Antibody Fv design against citrate lyase holo-[acyl-carrier protein] synthase

The target was citrate lyase holo-[acyl-carrier protein] synthase from Peptoniphilus indolicus.

Target sequence: MEENLKDNIFNDGSRPSIVEVMDRREERVYQIRQLLNSENCVVCLKLNIPGEVKNNDWILKVFDKAVEKIDKKLLENGIDIEKKSVQNLKTGPEYIFSVIEDSKIIKEYMVEIEEETPIGRLYDIDVETADGSVSRQDINKEERKCFICDKPSKICSSSRAHSVEEMLAYISGLILNEIE

Starting Fv, numbered sequentially along each chain: VH: QVQLVQSGAEVKKPGASVKVSCKASGYDFDFLTIHWVRQAPGQGLEWMGTINPGFGRTNYAQKFQGRVSMTRDTSTSTVYMELSSLRYEDTAVYYCAREGDPFVTVKPTYGGIGLEYWGQGTLVTVSS VL: QSVLTQPASVSGSPGQSITISCTGTSSEVDSLMFVSWYQQHPGKAPKLMIYEVNKRASGVSSRFSGSKSGNTASLTISGLQAEDEADYYCFSDLSNGGYVFGGGTKLTVL

Modelled complex:
Amino acid sequence: MEENLKDNIFNDGSRPSIVEVMDRREERVYQIRQLLNSENCVVCLKLNIPGEVKNNDWILKVFDKAVEKIDKKLLENGIDIEKKSVQNLKTGPEYIFSVIEDSKIIKEYMVEIEEETPIGRLYDIDVETADGSVSRQDINKEERKCFICDKPSKICSSSRAHSVEEMLAYISGLILNEIE
Amino acid sequence: QVQLVQSGAEVKKPGASVKVSCKASGYDFDFLTIHWVRQAPGQGLEWMGTINPGFGRTNYAQKFQGRVSMTRDTSTSTVYMELSSLRYEDTAVYYCAREGDPFVTVKPTYGGIGLEYWGQGTLVTVSS
Amino acid sequence: QSVLTQPASVSGSPGQSITISCTGTSSEVDSLMFVSWYQQHPGKAPKLMIYEVNKRASGVSSRFSGSKSGNTASLTISGLQAEDEADYYCFSDLSNGGYVFGGGTKLTVL
């Protein structure tokens, strides 16, 4: 409780190379395609953490809570998970699962999880189908917002409005408040 | 039910090459990474590299760069490790090992990352 | 020489607890978040005991536990038994995307 909030919780943890990040991206695409069929969709949860540290005990705690929120949302709506994987990776933890359900309905639930709390801005929950990704625009939702300001994330990122250090300090505060 | 069955022992002369096979069964071959690990007599375990059979991506230990080649044949569910320019110190038992399956189905069973299944080992002897 | 340092040997009496360390002080070793531990009896392939620092592999006795602190991972075996006599290796990822085994520790049960 009296932890000095000047401390950045991203000082320790895994630091994957650019090659490892790119390799994981390709592996993930392969895994998703192996799960997809004409009747299902595949959901992928990742955390949107800037900087070089992509995994540590704090990140895992945030991830575990996000998994719990997803599983609870699905259970409350009577949706059974077909196949799932919780992967603790050097490039960051990932949750990948398939469901037989309308992909737009699934996307709506995932956006609700992303938006219901401030920490949800760290969640990057993609919904994939055999025909491609389901976007927020496909369900008439606004683009994802920046962590710090209310500008769309694409605009804030492309303008480099915030330093990595500023973003990590803000995110550290969000994580500490969420987990306590 | 998961099995990794390796090719038999080999005797090679210095300067030659050896190609060890590892046939996988009991799981979706394309999905999971295979590691190659060797152990010289009386010595510890030494990591040589990985191959992901699905997209054929390899990663080799620096010590073996330029001498090792890992390939796969998806039609036979087999991975290969070839070591060239053999030296006496390459005499070792060579193992293939598979990472744990991170995916579950109806019953939640946690998959783990670690070298969960090992082949029986292949002795390669380099002698003149 | 491995960049993961283990003691060459440790010993204990039946019923005691022992700890085997695995230290990665080189910048080549990443975070030790994914360290795993292997037991090897003579003439046999290694057996996975612990993965991801502290998770037991299927069928492994609760007498085996893992932890880490800073740049050191530890394997602890409580209630030592004769069959625990074996070689033990830690295994971790490297900053450059490869992997490495520790040098190995011979456990003797006296």
């Amino acid at each position: 409780m009296e932890e000095n909030l000047k401390d950045n919780i991203f000082n320790d943890g895994s630091r994957p190379s650019i090659v490892e990040v790119m390799d994981r991206r390709e592996e993930r695409v392969y895994q998703i395609r192996q799960l997809l069929n004409s009747e299902n969709c595949v959901v992928c949860l990742k955390l949107n953490i800037p900087g070089e540290v992509k995994n540590n005990d704090w990140i895992l705690k945030v991830f575990d809570k996000a998994v719990e929120k997803i599983d609870k949302k699905l259970l409350e709506n009577g949706i059974d998970i077909e196949k799932k994987s919780v992967q603790n990776l050097k490039t960051g933890p990932e949750y990948i699962f398939s469901v037989i359900e309308d992909s737009k309905i699934i996307k709506e639930y995932m956006v609700e999880i992303e938006e219901e709390t401030p920490i949800g801005r760290l969640y990057d929950i993609d919904v994939e189908t055999a025909d491609g990704s389901v976007s927020r625009q496909d369900i008439n939702k606004e683009e994802r917002k920046c962590f710090i300001c209310d500008k769309p994330s694409k605009i804030c990122s492309s303008s480099r409005a915030h330093s990595v250090e500023e973003m990590l300090a803000y995110i550290s505060g969000l994580i500490l408040n969420e987990i306590e | 039910q998961v099995q990794l069955v390796q090719s038999g022992a080999e005797v090679k002369k210095p300067g030659a090459s050896v190609k060890v096979s590892c046939k996988a069964s009991g799981y979706d071959f394309d999905f999971l990474t295979i590691h190659w690990v060797r152990q010289a007599p009386g010595q510890g375990l030494e990591w040589m590299g990985t191959i992901n059979p699905g997209f054929g991506r390899t990663n080799y230990a620096q010590k073996f760069q330029g001498r090792v080649s890992m390939t796969r044949d998806t039609s036979t569910s087999t991975v290969y490790m070839e070591l060239s320019s053999l030296r006496y110190e390459d005499t070792a038992v060579y193992y293939c090992a598979r990472e744990g399956d991170p995916f579950v189905t109806v019953k939640p069973t946690y998959g783990g990352i670690g070298l969960e299944y090992w082949g029986q080992g292949t002795l390669v002897t380099v002698s003149s | 020489q491995s960049v993961l340092t283990q003691p060459a040997s440790v010993s204990g009496s039946p019923g005691q607890s022992i700890t085997i360390s695995c230290t990665g002080t080189s910048s080549e070793v990443d975070s030790l978040m994914f360290v795993s531990w292997y037991q090897q009896h003579p003439g046999k392939a290694p057996k996975l005991m612990i993965y991801e620092v502290n998770k037991r592999a299927s069928g492994v006795s609760s007498r085996f536990s893992g932890s880490k602190s800073g740049n050191t991972a530890s394997l602890t075996i409580s209630g030592l038994q004769a069959e625990d006599e074996a070689d033990y290796y830690c295994f971790s990822d490297l900053s450059n995307g490869g992997y490495v085994f520790g040098g190995g520790t011979k456990l003797t049960v006296l």

All structures and binding outcomes here were predicted by computation, not measured.

Round 1 assessed VL S31T/F34S, and the variant was predicted to bind far less strongly than the incumbent, the starting design. VL Phe34 had packed against the target's Asn88, Leu89 and Lys90, while VL Ser31 only grazed Gly13 and Ser14. The variant had no reliable pose. Losing the large ring was a plausible cause, but the replacements were not tested separately.

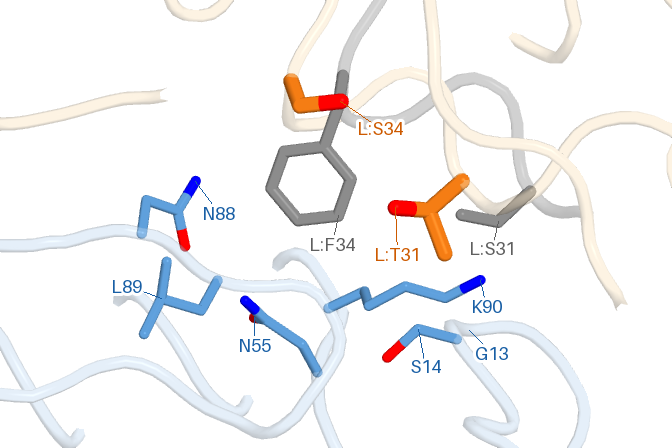
VL S31T/F34S near target Gly13, Ser14 and Asn88 to Lys90, with old side chains gray, new ones orange and target residues blue. Only one of the repeated predictions is pictured each time, with dashes for its possible hydrogen bonds; the description keeps to bonds found in a majority of the models.

Round 2 flagged VH R57Y/P102D with VL G97D as looser than the incumbent in prediction. VH Tyr57 hydrogen-bonded to target Glu26 but gave up the arginine's salt bridges to Asp23 and Glu26. VH Asp102 lost the proline's contacts with target Ser85 and Gln87. VL Asp97 bonded to target Ser17 but sat near the like-charged Glu20. Making the binder more negative probably suited this acidic helix poorly.

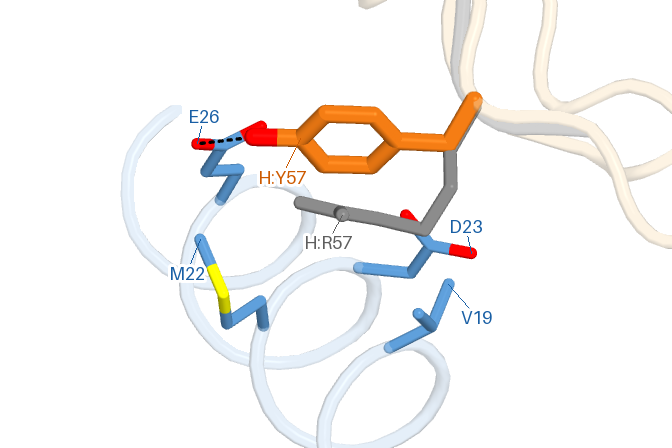
VH R57Y near target Asp23 and Glu26, with the old binder laid onto the new pose.

In round 3, VH P102L with VL F34Q seemed to leave predicted affinity about where it was, and the incumbent stayed. VH Leu102 kept the proline's contacts and also reached target Gln31. VL Gln34 still lay against target Leu89 and Lys90, though no longer Asn88. VL Asp30 and VL Asp93 lost their salt bridges to Lys90, while new hydrogen bonds formed to target Ser14 and Asn88, so gains and losses may have cancelled.

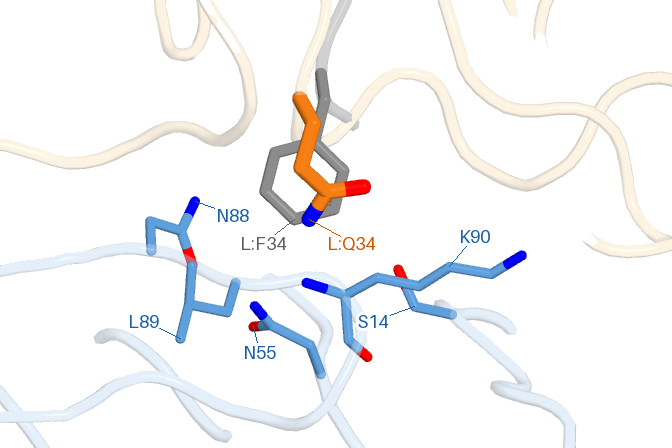
VL F34Q near target Asn88, Leu89 and Lys90.

In round 4's modelled complex, VH F103I with VL F34W bound far less favorably than the incumbent. VH Phe103, in CDR-H3, had spanned the target's helical Gln31 and Leu35, strand residues Lys83 to Ser85, and Ile96. Isoleucine might have underfilled that site, or tryptophan crowded the one by Leu89, but no dependable pose emerged to show either.

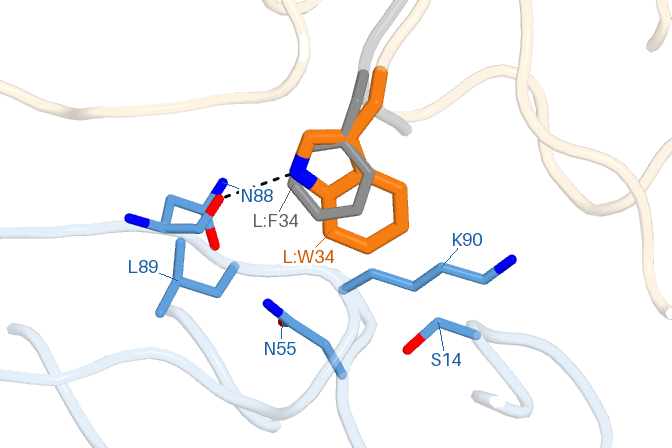
VL F34W near target Asn88, Leu89 and Lys90.

Round 5 entered VH G54I/F55Y with VL D93R, and the predicted effect was strongly unfavorable. VH Gly54 had sat just off target Tyr30, VH Phe55 had rested on Glu27, and VL Asp93 had paired with Lys90. The variant could not be placed with confidence. Added bulk beside the helix and an arginine facing a lysine were both possible causes.

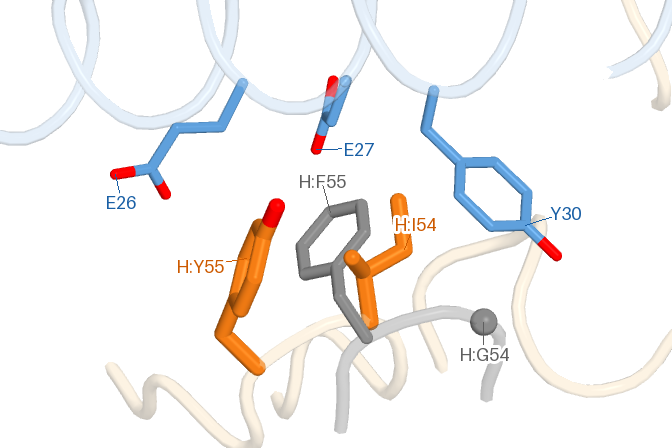
VH G54I/F55Y near target Glu26, Glu27 and Tyr30.

Round 6 assessed VH F31S with VL D93W/L94H, which was predicted to bind far more weakly than the incumbent. VH Phe31 had covered target Tyr30, Gln31 and Gln34, and the backbone of VL Leu94 had bonded to Lys90. Stripping a ring from one patch while enlarging VL Asp93 at another may have been too disruptive, though no trustworthy pose was available to explain the result.

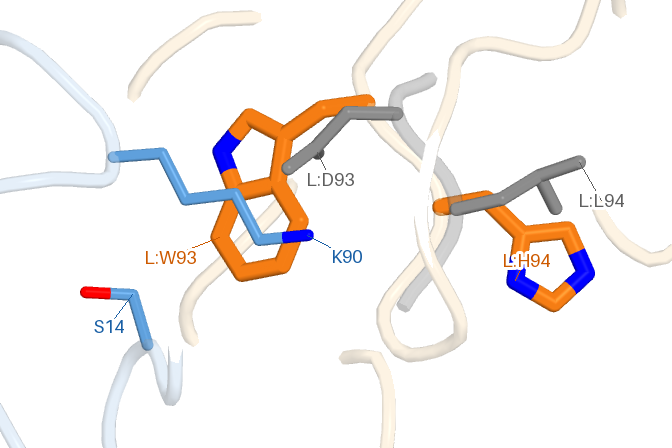
VL D93W/L94H near target Ser14 and Lys90.

Round 7 flagged VH Y110R/G112S as tighter in prediction, and it became the incumbent. Neither old residue had held a steady contact. VH Arg110 formed a salt bridge with target Asp64 and lay against Val86, a natural fit for a long chain with a positive tip. VH Ser112 made no lasting contact, so the arginine was the likelier contributor, although it was not isolated. The gain came despite losing the bond from VH Pro102 to target Ser85 and the salt bridge from VL Asp93 to Lys90.

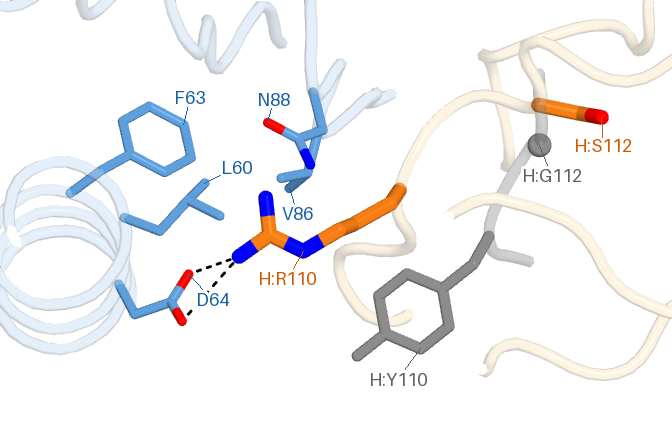
VH Y110R/G112S near target Asp64 and Val86, with the old binder laid onto the new pose.

In round 8, VH P102Q with VL S31L appeared to leave predicted affinity far lower. VH Gln102 added a hydrogen bond to target Gln87, and VL Leu31 reached Asp12. However, VH Val104 lost its backbone pairing with target Lys84, VH Phe103 left Ile96, and VH Asp30 lost its backbone bond to Tyr30. These changes did not clearly account for so large a drop.

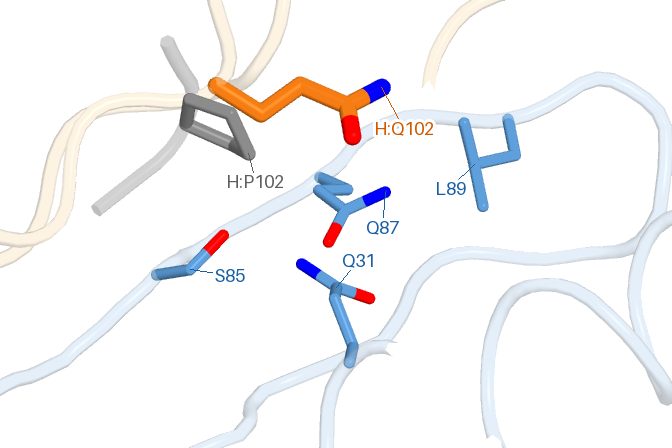
VH P102Q near target Gln31, Ser85 and Gln87.

As modelled in round 9, VH F31M with VL F34Y bound far less favorably than the incumbent. Methionine replaced the ring on target Tyr30, Gln31 and Gln34, and tyrosine added a hydroxyl to the ring by Asn88 to Lys90. Both replacements were chemically mild, yet no credible pose resulted, leaving the cause unexplained.

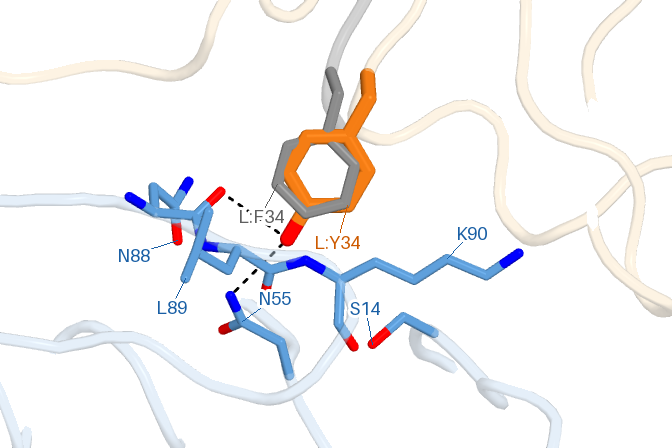
VL F34Y near target Asn88, Leu89 and Lys90.

Round 10 entered VH P102F/R110S with VL M33D, with a strongly unfavorable predicted effect. Serine could not reproduce the salt bridge from VH Arg110 to target Asp64. Aspartate put a charge where VL Met33 had nestled against Asn55 and Asn56, and phenylalanine added bulk by Gln87. The pose was too uncertain to apportion blame.

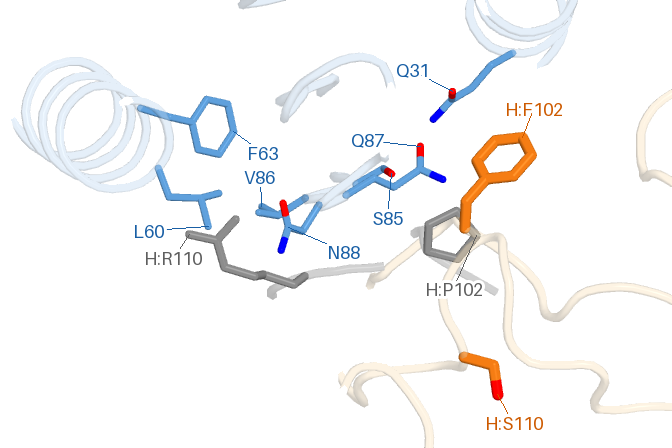
VH P102F/R110S near target Gln31, Val86 and Gln87.

Round 11 assessed VH D28V/D30S/P102K, which was predicted to bind about as strongly as the incumbent and was not kept. VH Val28 picked up packing on target Tyr30 as VH Ser30 largely let go of it. VH Lys102 formed a salt bridge with target Glu27, bonded through its backbone to Gln87 and touched Leu89. VH Phe103 meanwhile slipped off Leu35 and Lys84, perhaps offsetting the gain.

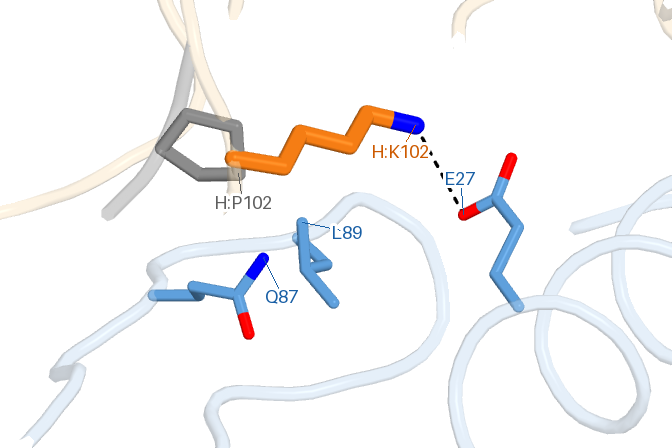
VH P102K near target Glu27, Gln87 and Leu89, with the old binder laid onto the new pose.

Round 12 flagged VH T105D/K107D as indistinguishable in prediction from the incumbent, which remained. VH Thr105 had leaned on target Lys83 and VH Lys107 had brushed Lys84, but neither aspartate engaged these lysines. The contacts lost elsewhere in round 8 disappeared here too, suggesting that those losses alone had not caused that drop.

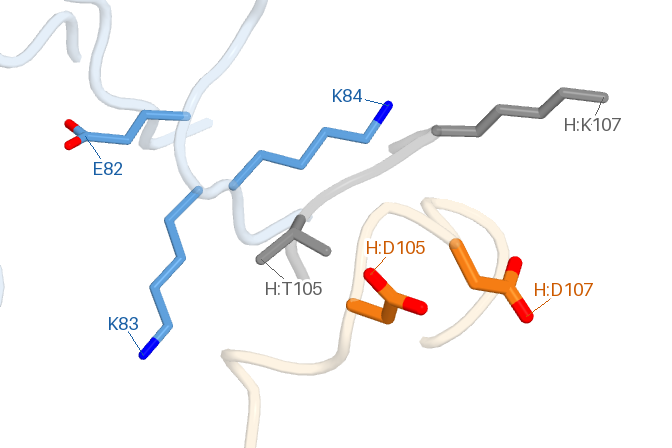
VH T105D/K107D near target Glu82, Lys83 and Lys84.

In round 13, VH F31M/T33Y/I113H appeared to raise predicted affinity, and it became the incumbent. VH Thr33 had scarcely reached target Glu27, whereas the longer tyrosine packed against it and hydrogen-bonded to it. VH Met31 kept target Tyr30 and Gln31 but not Gln34, and VH His113 only skimmed Asn88 to Lys90. Salt bridges also appeared from VH Arg57 to Glu27 and from framework VL Lys68 to target Asp12. Fuller engagement of Glu27 plausibly helped. Since F31M was tolerated here, VL F34Y became the likelier liability in round 9.

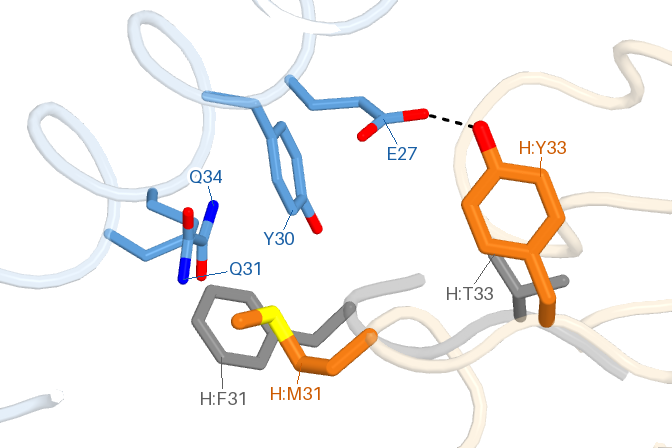
VH F31M/T33Y near target Glu27, Tyr30, Gln31 and Gln34.

In round 14's model, VH N52F/G54A bound more favorably than the incumbent and replaced it. VH Phe52 traded the asparagine's hydrogen bond to target Glu27 for packing against it, while VH Ala54 set a methyl group on Tyr30, where glycine had made no steady contact. VH Asp30 also hydrogen-bonded to Tyr30. With Glu27 already supplied with polar partners, closer nonpolar cover of the helix may have been worth more than the lost bond.

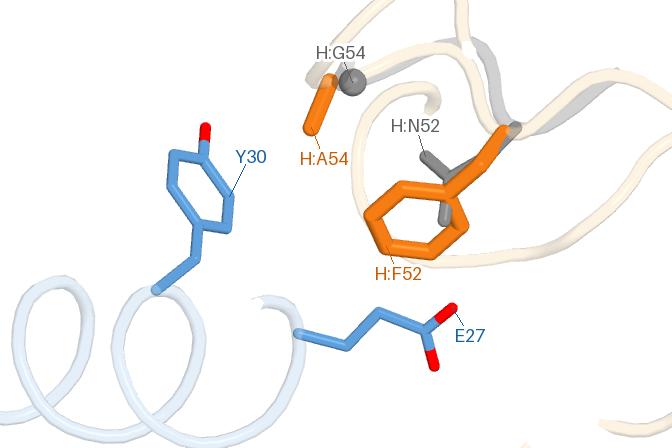
VH N52F/G54A near target Glu27 and Tyr30.

Round 15 entered VH M31T with VL D30L/M33S, and the predicted effect was strongly unfavorable. VH Thr31 kept target Tyr30 but lost Gln31. VL Leu30 lost the aspartate's salt bridge to Lys90 and its bond to the Arg15 backbone, and VL Ser33 lost the methionine's packing on Asn55, Asn56 and Leu60. The salt bridge from VL Lys68 to Asp12 also went, so much of the light chain's hold appeared to be gone.

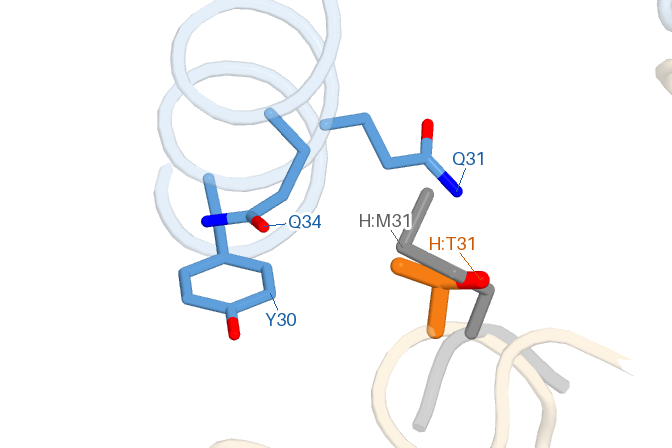
VH M31T near target Tyr30, Gln31 and Gln34.

The best design was the round 14 variant, carrying VH F31M/T33Y/N52F/G54A/Y110R/G112S/I113H and an unchanged VL. It had a confidently modelled interface and was predicted to bind far better than the start.

Final sequence: VH: QVQLVQSGAEVKKPGASVKVSCKASGYDFDMLYIHWVRQAPGQGLEWMGTIFPAFGRTNYAQKFQGRVSMTRDTSTSTVYMELSSLRYEDTAVYYCAREGDPFVTVKPTRGSHGLEYWGQGTLVTVSS VL: QSVLTQPASVSGSPGQSITISCTGTSSEVDSLMFVSWYQQHPGKAPKLMIYEVNKRASGVSSRFSGSKSGNTASLTISGLQAEDEADYYCFSDLSNGGYVFGGGTKLTVL

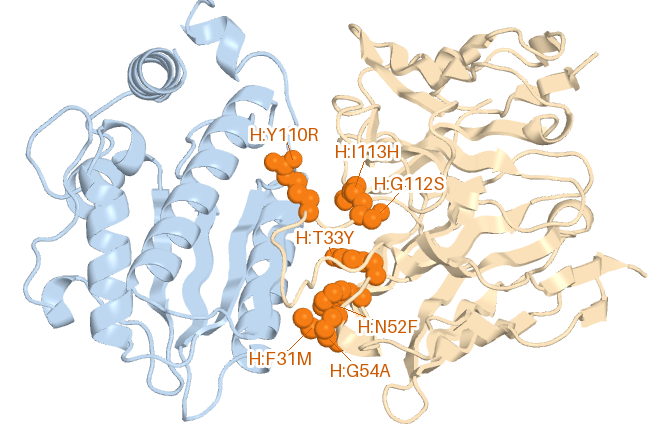
The final complex, with the target pale blue, the binder pale orange and side chains that differ from the start as orange spheres.

The predictions favored positive charge and close packing along the target's Asp23 to Gln31 helix. VH Arg57 met Asp23, Glu26 and Glu27, aromatic residues at VH 33, 52 and 55 surrounded Glu27, and a small VH Ala54 and a long VH Met31 covered Tyr30. In CDR-H3 they favored VH Phe103 between helix and strand, backbone pairing of VH Val104 and VH Gly111 with target Lys84 and Val86, and VH Arg110 reaching Asp64. On the light chain they favored an acidic VL Asp30 by target Lys90, a long nonpolar VL Met33 by Leu60, and VL Phe34 on Asn88 to Lys90.

The predictions disfavored variants that added negative charge near the acidic helix, shortened VH 31 or VL 33 to small polar residues, or put serine, tyrosine or tryptophan at VL 34, although one with glutamine there held level. No variant altered at VH Pro102 came out ahead. Every replacement was made alongside others, so these preferences remained inferences from combinations.